User: The target is the putative HAD-hydrolase YfnB from Bacilli.

Target sequence: MKRYRTLLFDVDDTILDFQAAEALALRLLFEDQNIPLTNDMKAQYKTINQGLWRAFEEGKMTRDEVVNTRFSALLKEYGYEADGALLEQKYRRFLEEGHQLIDGAFDLISNLQQQFDLYIVTNGVSHTQYKRLRDSGLFPFFKDIFVSEDTGFQKPMKEYFNYVFERIPQFSAEHTLIIGDSLTADIKGGQLAGLDTCWMNPDMKPNVPEIIPTYEIRKLEELYHILNIENTVSC

Starting nanobody, numbered sequentially along the chain: QLQLVESGGGLVQAGGSMRLSCAASGSIFRRMMGWHRQAPGKQRELVAAIIYDFPFYDDSVKGRFTISRDNTKNTVYLQMNSLKVEDTAVYYCARQFGLRTDADYWGQGTQVTVSS

This is the structural model for those sequences.
Amino acid sequence: MKRYRTLLFDVDDTILDFQAAEALALRLLFEDQNIPLTNDMKAQYKTINQGLWRAFEEGKMTRDEVVNTRFSALLKEYGYEADGALLEQKYRRFLEEGHQLIDGAFDLISNLQQQFDLYIVTNGVSHTQYKRLRDSGLFPFFKDIFVSEDTGFQKPMKEYFNYVFERIPQFSAEHTLIIGDSLTADIKGGQLAGLDTCWMNPDMKPNVPEIIPTYEIRKLEELYHILNIENTVSC
Amino acid sequence: QLQLVESGGGLVQAGGSMRLSCAASGSIFRRMMGWHRQAPGKQRELVAAIIYDFPFYDDSVKGRFTISRDNTKNTVYLQMNSLKVEDTAVYYCARQFGLRTDADYWGQGTQVTVSS
């Protein structure tokens, strides 16, 4: 009997390259607004955006508050008055076109779906995640897609994982592995939900004492060793 | 609690067209909706599915069938063109979790008969 039967995959910076999609969408948004996008603005956007999404994870902000506030907050610091909701609408359209895969993701997922039940667990905007998964070609390999917007909860909340577990047939926590890049969302959330955890950490970020993953990988292909299967060529 | 009601089925000549409708008693927003069919003596099979405006089709119907939805009417459609005798089946509307996950709600079905 295999150790795991069910694999929960995060999307952004685990199987889809969110950093590439974000960088392009920001550039296109600022070009559309005729505002020069400086390196200082890119850095400040990252700080603002990460802070707002962290508040969302902690239940202190709604998703709508995060996405409709971040651009107006950024641009105000640089002397621009802007409609944050309008900018988000435009940014969202650009972001949704970004579907570049993390290296090795397609081959890995297509092989794994033959032996494992695959599910997506992701924080974010439902329409965006569905479109990016479809355009990347990964969508058909997953049995279901659990986007925080659709559940009313988010990672790392216990309620989010309860929502997910109730919708997986014959769910067994001891035979389930969560794979993601976020210590605070994926690894902490998985541990609190009673799952083994695999931290995707290509940049070799230091872990923290309170959040110890079961496994740590730098490249997706390392999952073959963890799952005790062979890397097969397509049949 | 969700009710799905199919309509639009009937008898059609091979090569003809037919449009099926599935009216939902509640919101189908953000839900994957599918059309399945069961021919006599065969297992029920997925024909087409849609989430938001992203359709998926079984290979046997690609290019001939089009699935669509109108969220303001909570209705899903299946436009069937270039019908073949092999398309004869009872067609069911379903709400489902994903392409390969079982449906949680089914309609009663509507018969489509394609005559030669």

All structures and outcomes here are computed predictions, with no binding measurements behind them. What's F54L in the binder likely to do to binding?

Model: Likely enhance it. In CDR2, Phe54 lies against a target helix at His127, Tyr130, Lys131 and Arg134. Leucine keeps all but His127, which now hydrogen-bonds to binder Asp53. A smaller hydrophobic side chain may let the loop settle more comfortably. This mutant becomes the baseline.

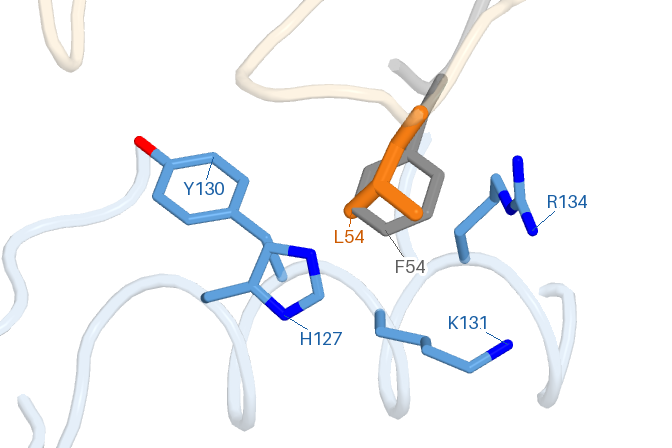
F54L, with the old side chain in gray, the new one in orange, and target His127, Tyr130, Lys131 and Arg134 in blue. Each close-up shows one of several predicted models, with close polar atoms joined by dashes; the discussion ignores those that don't recur across predictions.

User: Could R100M cost the binder some of its grip on the target?

Model: Yes, the predicted grip loosens. Arg100 in CDR3 hydrogen-bonds to target Gln113 and the Pro140 backbone, despite the like charge of Lys143 nearby. Methionine only grazes Pro140 and Lys143. Losing those bonds probably outweighs any relief from repulsion, so Arg100 stays.

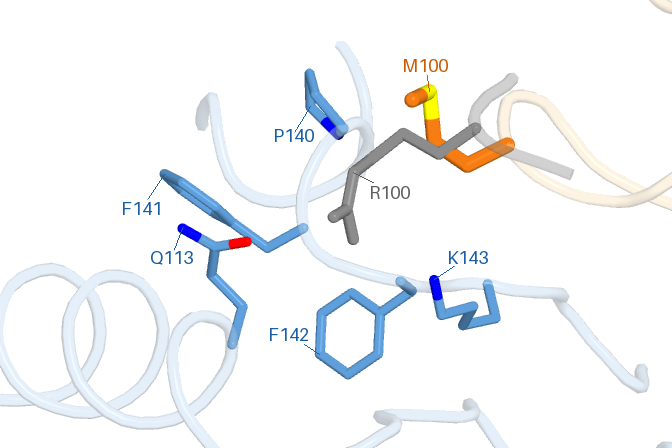
R100M beside target Gln113 and Pro140 through Lys143.

User: What is the expected affinity change for the F56Y mutant?

Model: A decrease is expected. Phe56 in CDR2 rests against target Arg134 and Phe139, whereas tyrosine meets Pro140 instead. The added hydroxyl may shift the ring, apparently a poor trade in this baseline, which remains unchanged.

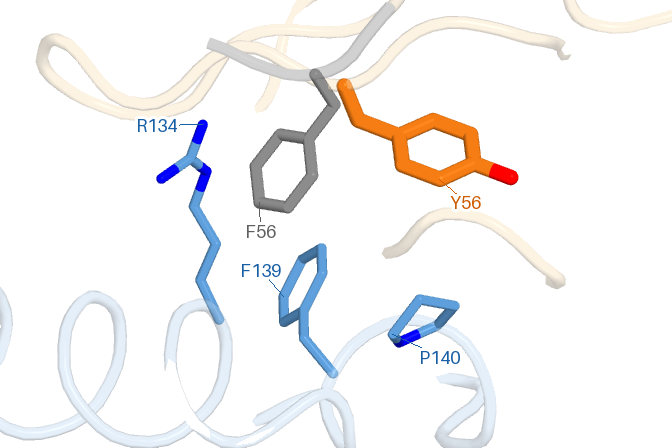
F56Y with target Arg134, Phe139 and Pro140.

User: Tell me what F97K+L99G does to affinity for the target.

Model: It raises the predicted affinity. In CDR3, Phe97 only brushes target Lys143 and Asp144, and lysine just brushes Asp144. Leu99 sits against target Phe139 and Pro140, while glycine merely skims Lys143 and Asp144.

Elsewhere, binder Met32 gains contact with target Tyr130, binder Leu54 reaches His127, and the binder's Pro55 backbone bonds to Arg134, though binder Arg100 loses its bond to Gln113. A less bulky CDR3 may let the other loops seat better, but neither substitution can be credited alone. Both join the baseline.

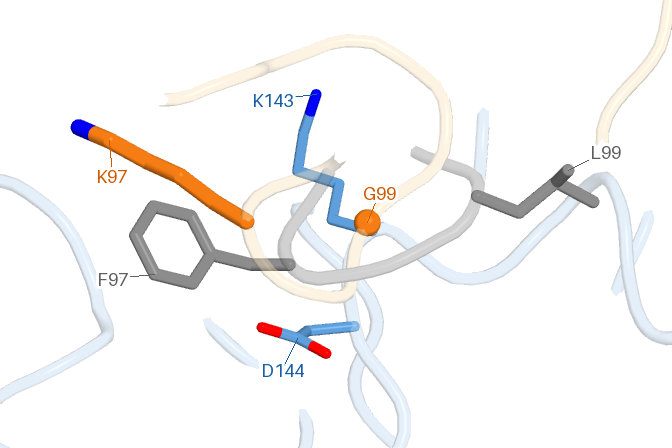
F97K+L99G near target Lys143 and Asp144, with the old binder laid onto the new pose.

User: Does G99R do anything to binding at all?

Model: Yes, it is predicted to weaken it. Where glycine hardly meets the target, arginine contacts Phe139 and Pro140 and hydrogen-bonds to the Pro140 and Phe142 backbones. However, binder Tyr52 loses its bond to target Asp150, and binder Arg100 comes away from Pro140. The local gains seem to cost the wider fit, so Gly99 stays.

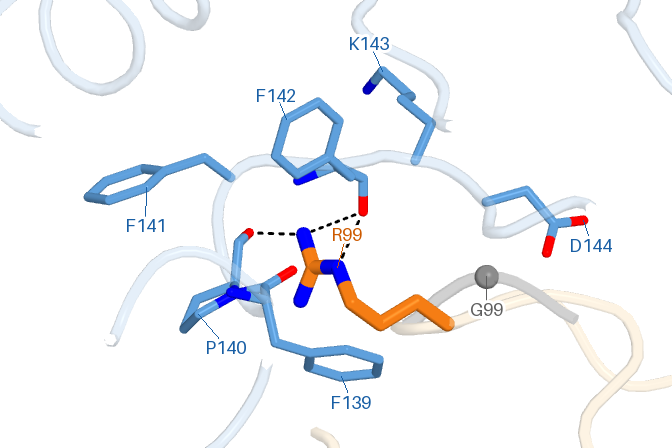
G99R alongside target Phe139 through Asp144.

User: What's Y52T likely to do to binding?

Model: Likely diminish it greatly. Tyr52 in CDR2 lies against target Ser126 and His127 and hydrogen-bonds to Ser126 and Asp150. The mutant cannot be placed reliably, so its contacts are unknown. Threonine has a hydroxyl too, but presumably lacks the ring's reach and surface. Tyr52 is kept.

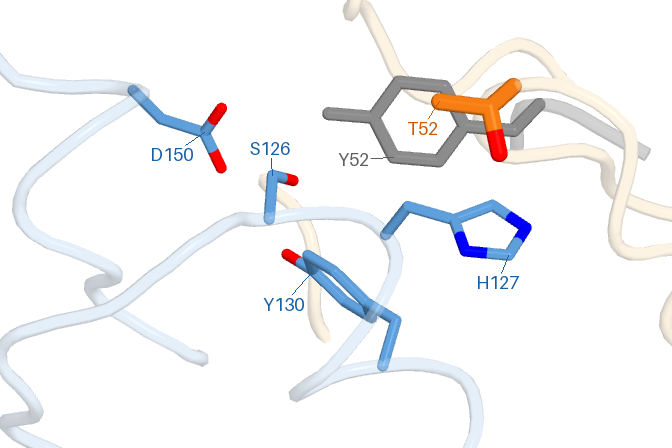
Y52T with target Ser126, His127, Tyr130 and Asp150.

User: Could G98F cost the binder some of its grip?

Model: Yes, the modelled grip loosens. Gly98 in CDR3 lightly touches target Tyr130, Lys143, Asp144 and Ile145. Phenylalanine reaches target Arg167, but binder Met32 loses Phe139 and binder Tyr52 loses its bond to Asp150. The ring may nudge the binder out of position, and the baseline keeps glycine.

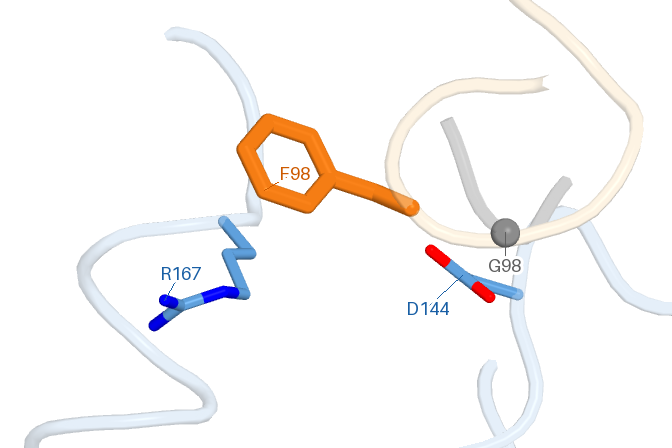
G98F with target Asp144 and Arg167.

User: What is the expected affinity change for the I51Q mutant?

Model: A large predicted decrease. Ile51 in CDR2 presses against target Tyr130, and with glutamine no dependable binding arrangement emerges. A polar amide is probably a poor replacement for a branched hydrocarbon against that ring. Ile51 remains.

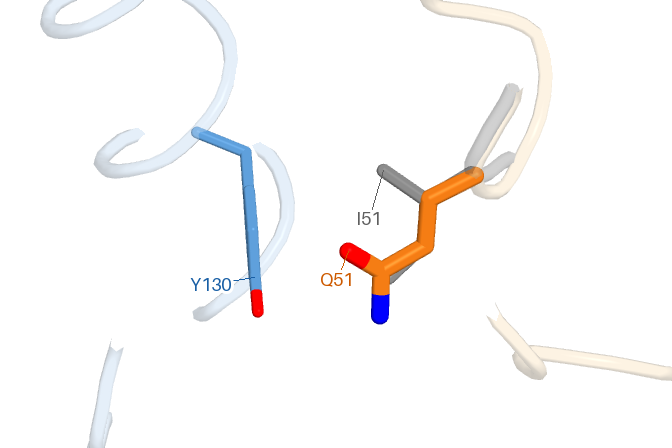
I51Q beside target Tyr130, with the mutant laid onto the earlier design's pose.

User: Tell me what Y52Q does to affinity.

Model: It sharply lowers the computed affinity. Tyrosine's contacts with target Ser126, His127 and Asp150 give way to an uncertain placement. Glutamine is longer than threonine and can also hydrogen-bond, so the two results suggest that polarity alone cannot replace a rigid ring bearing a hydroxyl. The baseline is unchanged.

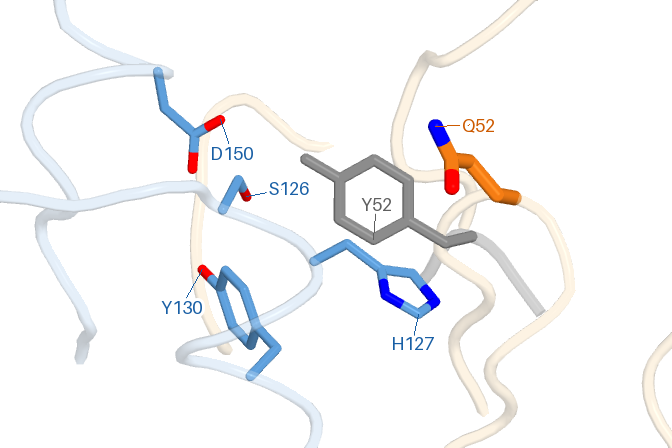
Y52Q with target Ser126, His127, Tyr130 and Asp150.

User: Does T101G do anything to binding at all?

Model: Yes, it strengthens predicted binding. Thr101 in CDR3 only grazes target Lys143, and glycine makes no lasting contact. The gains come next door: binder Gly98 and Gly99 form backbone-to-backbone hydrogen bonds with target Lys143 and Phe142, respectively, and binder Arg100 bonds to the target's Gln113 backbone. Glycine's flexibility plausibly lets the loop lie along the target's main chain. T101G joins the baseline.

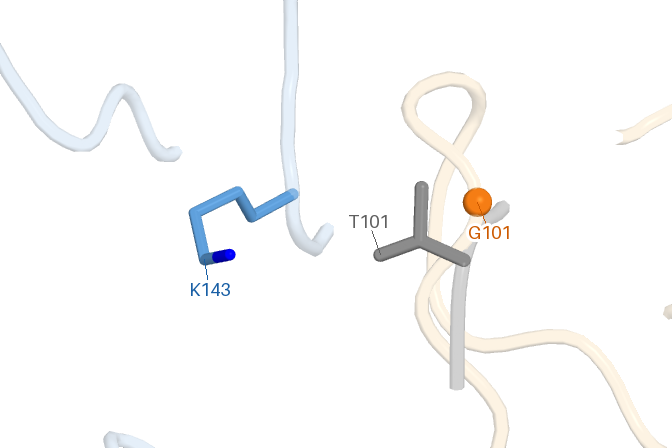
T101G near target Lys143.

User: What's G99F likely to do to binding?

Model: Likely diminish it severely. Phenylalanine meets target Phe139, and its backbone bonds to Lys143 instead of Phe142. Binder Pro55, Gly98 and Arg100 lose their respective bonds to target Arg134, Lys143 and Gln113. The ring appears to pull the backbone pairing out of register, so it is not kept.

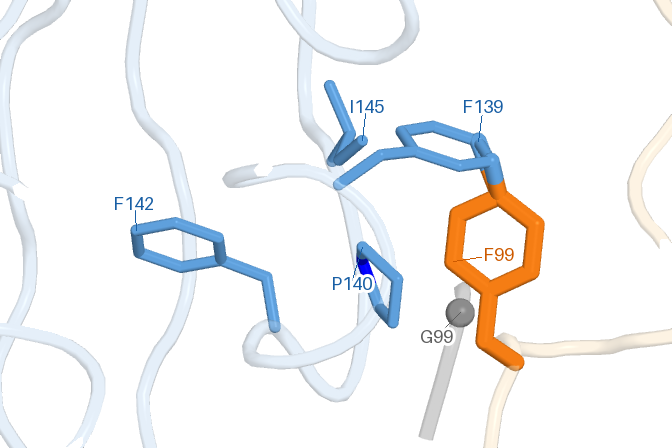
G99F with target Phe139, Pro140, Phe142 and Ile145.

User: Could G99V cost the binder some of its grip?

Model: Yes, the predicted grip loosens a great deal. Valine touches target Phe139 but gives up the backbone bond to Phe142. Binder Gly98 and Arg100 again lose their bonds, and binder Met32 leaves target Tyr130. Branching close to the backbone may prevent the shape that glycine adopts. Gly99 stays.

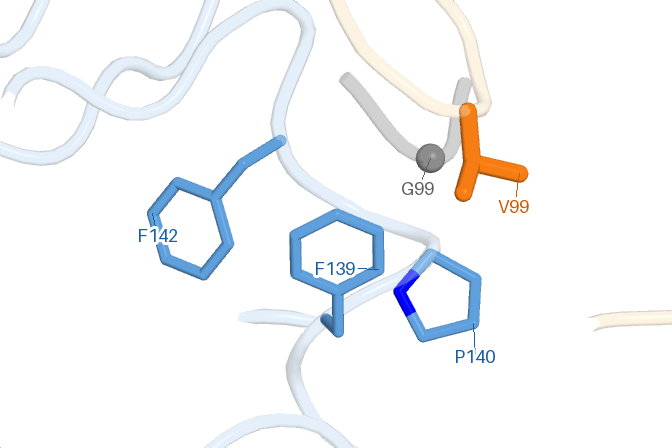
G99V with target Phe139, Pro140 and Phe142.

User: What is the expected affinity change for the L54Q mutant?

Model: A large decrease is expected. Binder Leu54 nestles against target His127, Tyr130 and Lys131, while the mutant has no trustworthy placement. Glutamine is similar in size, which suggests that this patch of rings and lysine's hydrocarbon stem needs a nonpolar partner. Leucine is retained.

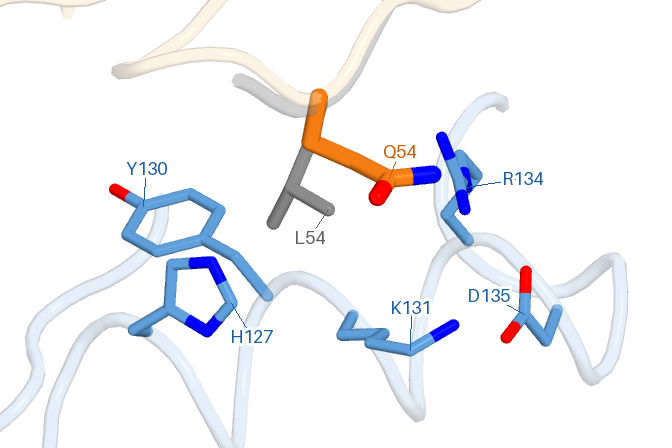
L54Q laid onto the earlier design's pose, with target His127, Tyr130, Lys131, Arg134 and Asp135.

User: Tell me what F56Y does to affinity on the current baseline.

Model: It raises the predicted affinity. Binder Phe56 contacts target Arg134 and Phe139, while tyrosine contacts Phe139 and Pro140. On the earlier baseline, the same substitution loses Phe139 and does harm. The intervening CDR3 substitutions may make the difference, perhaps because Leu99 no longer occupies that patch. Tyr56 is carried forward.

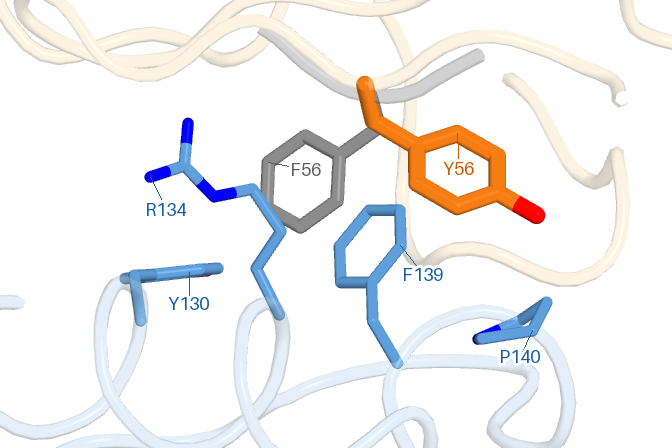
F56Y with target Tyr130, Arg134, Phe139 and Pro140.

User: Does L54F do anything to binding at all?

Model: Yes, it greatly weakens modelled binding. The restored phenylalanine keeps target His127, Tyr130 and Lys131 but loses Arg134. Binder Arg100 gains a bond to target Gln113, yet binder Asp53 loses its bond to His127, and binder Lys97 its bond to the Arg167 backbone. Together with F54L, this suggests that the ring keeps Asp53 from its partner. Leu54 stays.

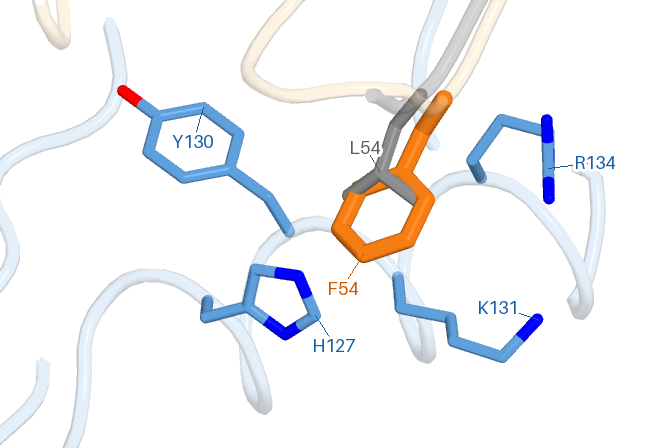
L54F with target His127, Tyr130, Lys131 and Arg134.

User: What's G99A likely to do to binding?

Model: Likely diminish it greatly. Alanine contacts target Phe139 and Pro140 but forfeits the backbone bond to Phe142. Binder Arg100 also loses its backbone pairing with Phe142, although it gains packing there and a bond to target Gln113. Binder Lys97 loses its bond to target Arg167. Even a methyl group seems enough to disturb the loop, so glycine remains.

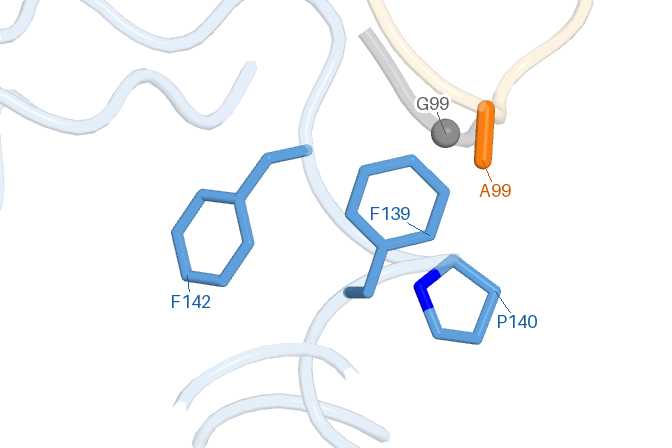
G99A with target Phe139, Pro140 and Phe142.

User: Which design comes out best overall?

Model: The one carrying F54L+F56Y+F97K+L99G+T101G. It is predicted to bind far better than the starting nanobody, with a confidently modelled interface.

Final sequence: QLQLVESGGGLVQAGGSMRLSCAASGSIFRRMMGWHRQAPGKQRELVAAIIYDLPYYDDSVKGRFTISRDNTKNTVYLQMNSLKVEDTAVYYCARQKGGRGDADYWGQGTQVTVSS

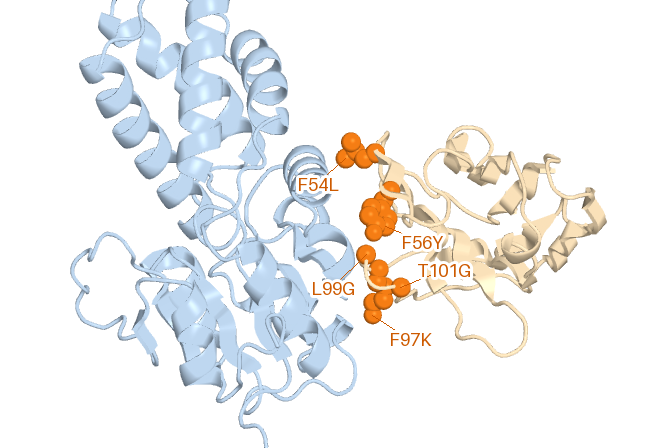
The final complex, with the target in pale blue, the binder in pale orange, and side chains that differ from the start as orange spheres.

User: What does this target want from a binder?

Model: The predictions favor a closely fitted CDR2 against the target helix spanning Ser126 to Arg134. On the binder, that means hydrophobic Ile51 against Tyr130, the ring and hydroxyl of Tyr52 at Ser126 and His127, and a medium-sized nonpolar Leu54, with Asp53 bonding to His127 and the Pro55 backbone to Arg134. Binder Tyr56 covers target Phe139 and Pro140, but is favored only with the remodelled CDR3.

In CDR3, they favor glycines at 98 and 99, pairing with the target backbone at Lys143 and Phe142, and another at 101 that probably helps the loop bend. Arginine is preferred to methionine at 100, and binder Lys97 meets target Asp144 and Arg167.

Binder Arg30 forms salt bridges with target Glu149 and Asp150, binder Asp102 forms one with Lys143, and binder Met32 touches Tyr130 and Phe139, though no mutant tests these positions.

The predictions disfavor glutamine at binder positions 51, 52 or 54, threonine at 52, phenylalanine at 54 or 98, and every replacement tried for Gly99, where extra side-chain contact comes at the expense of hydrogen bonds along the interface.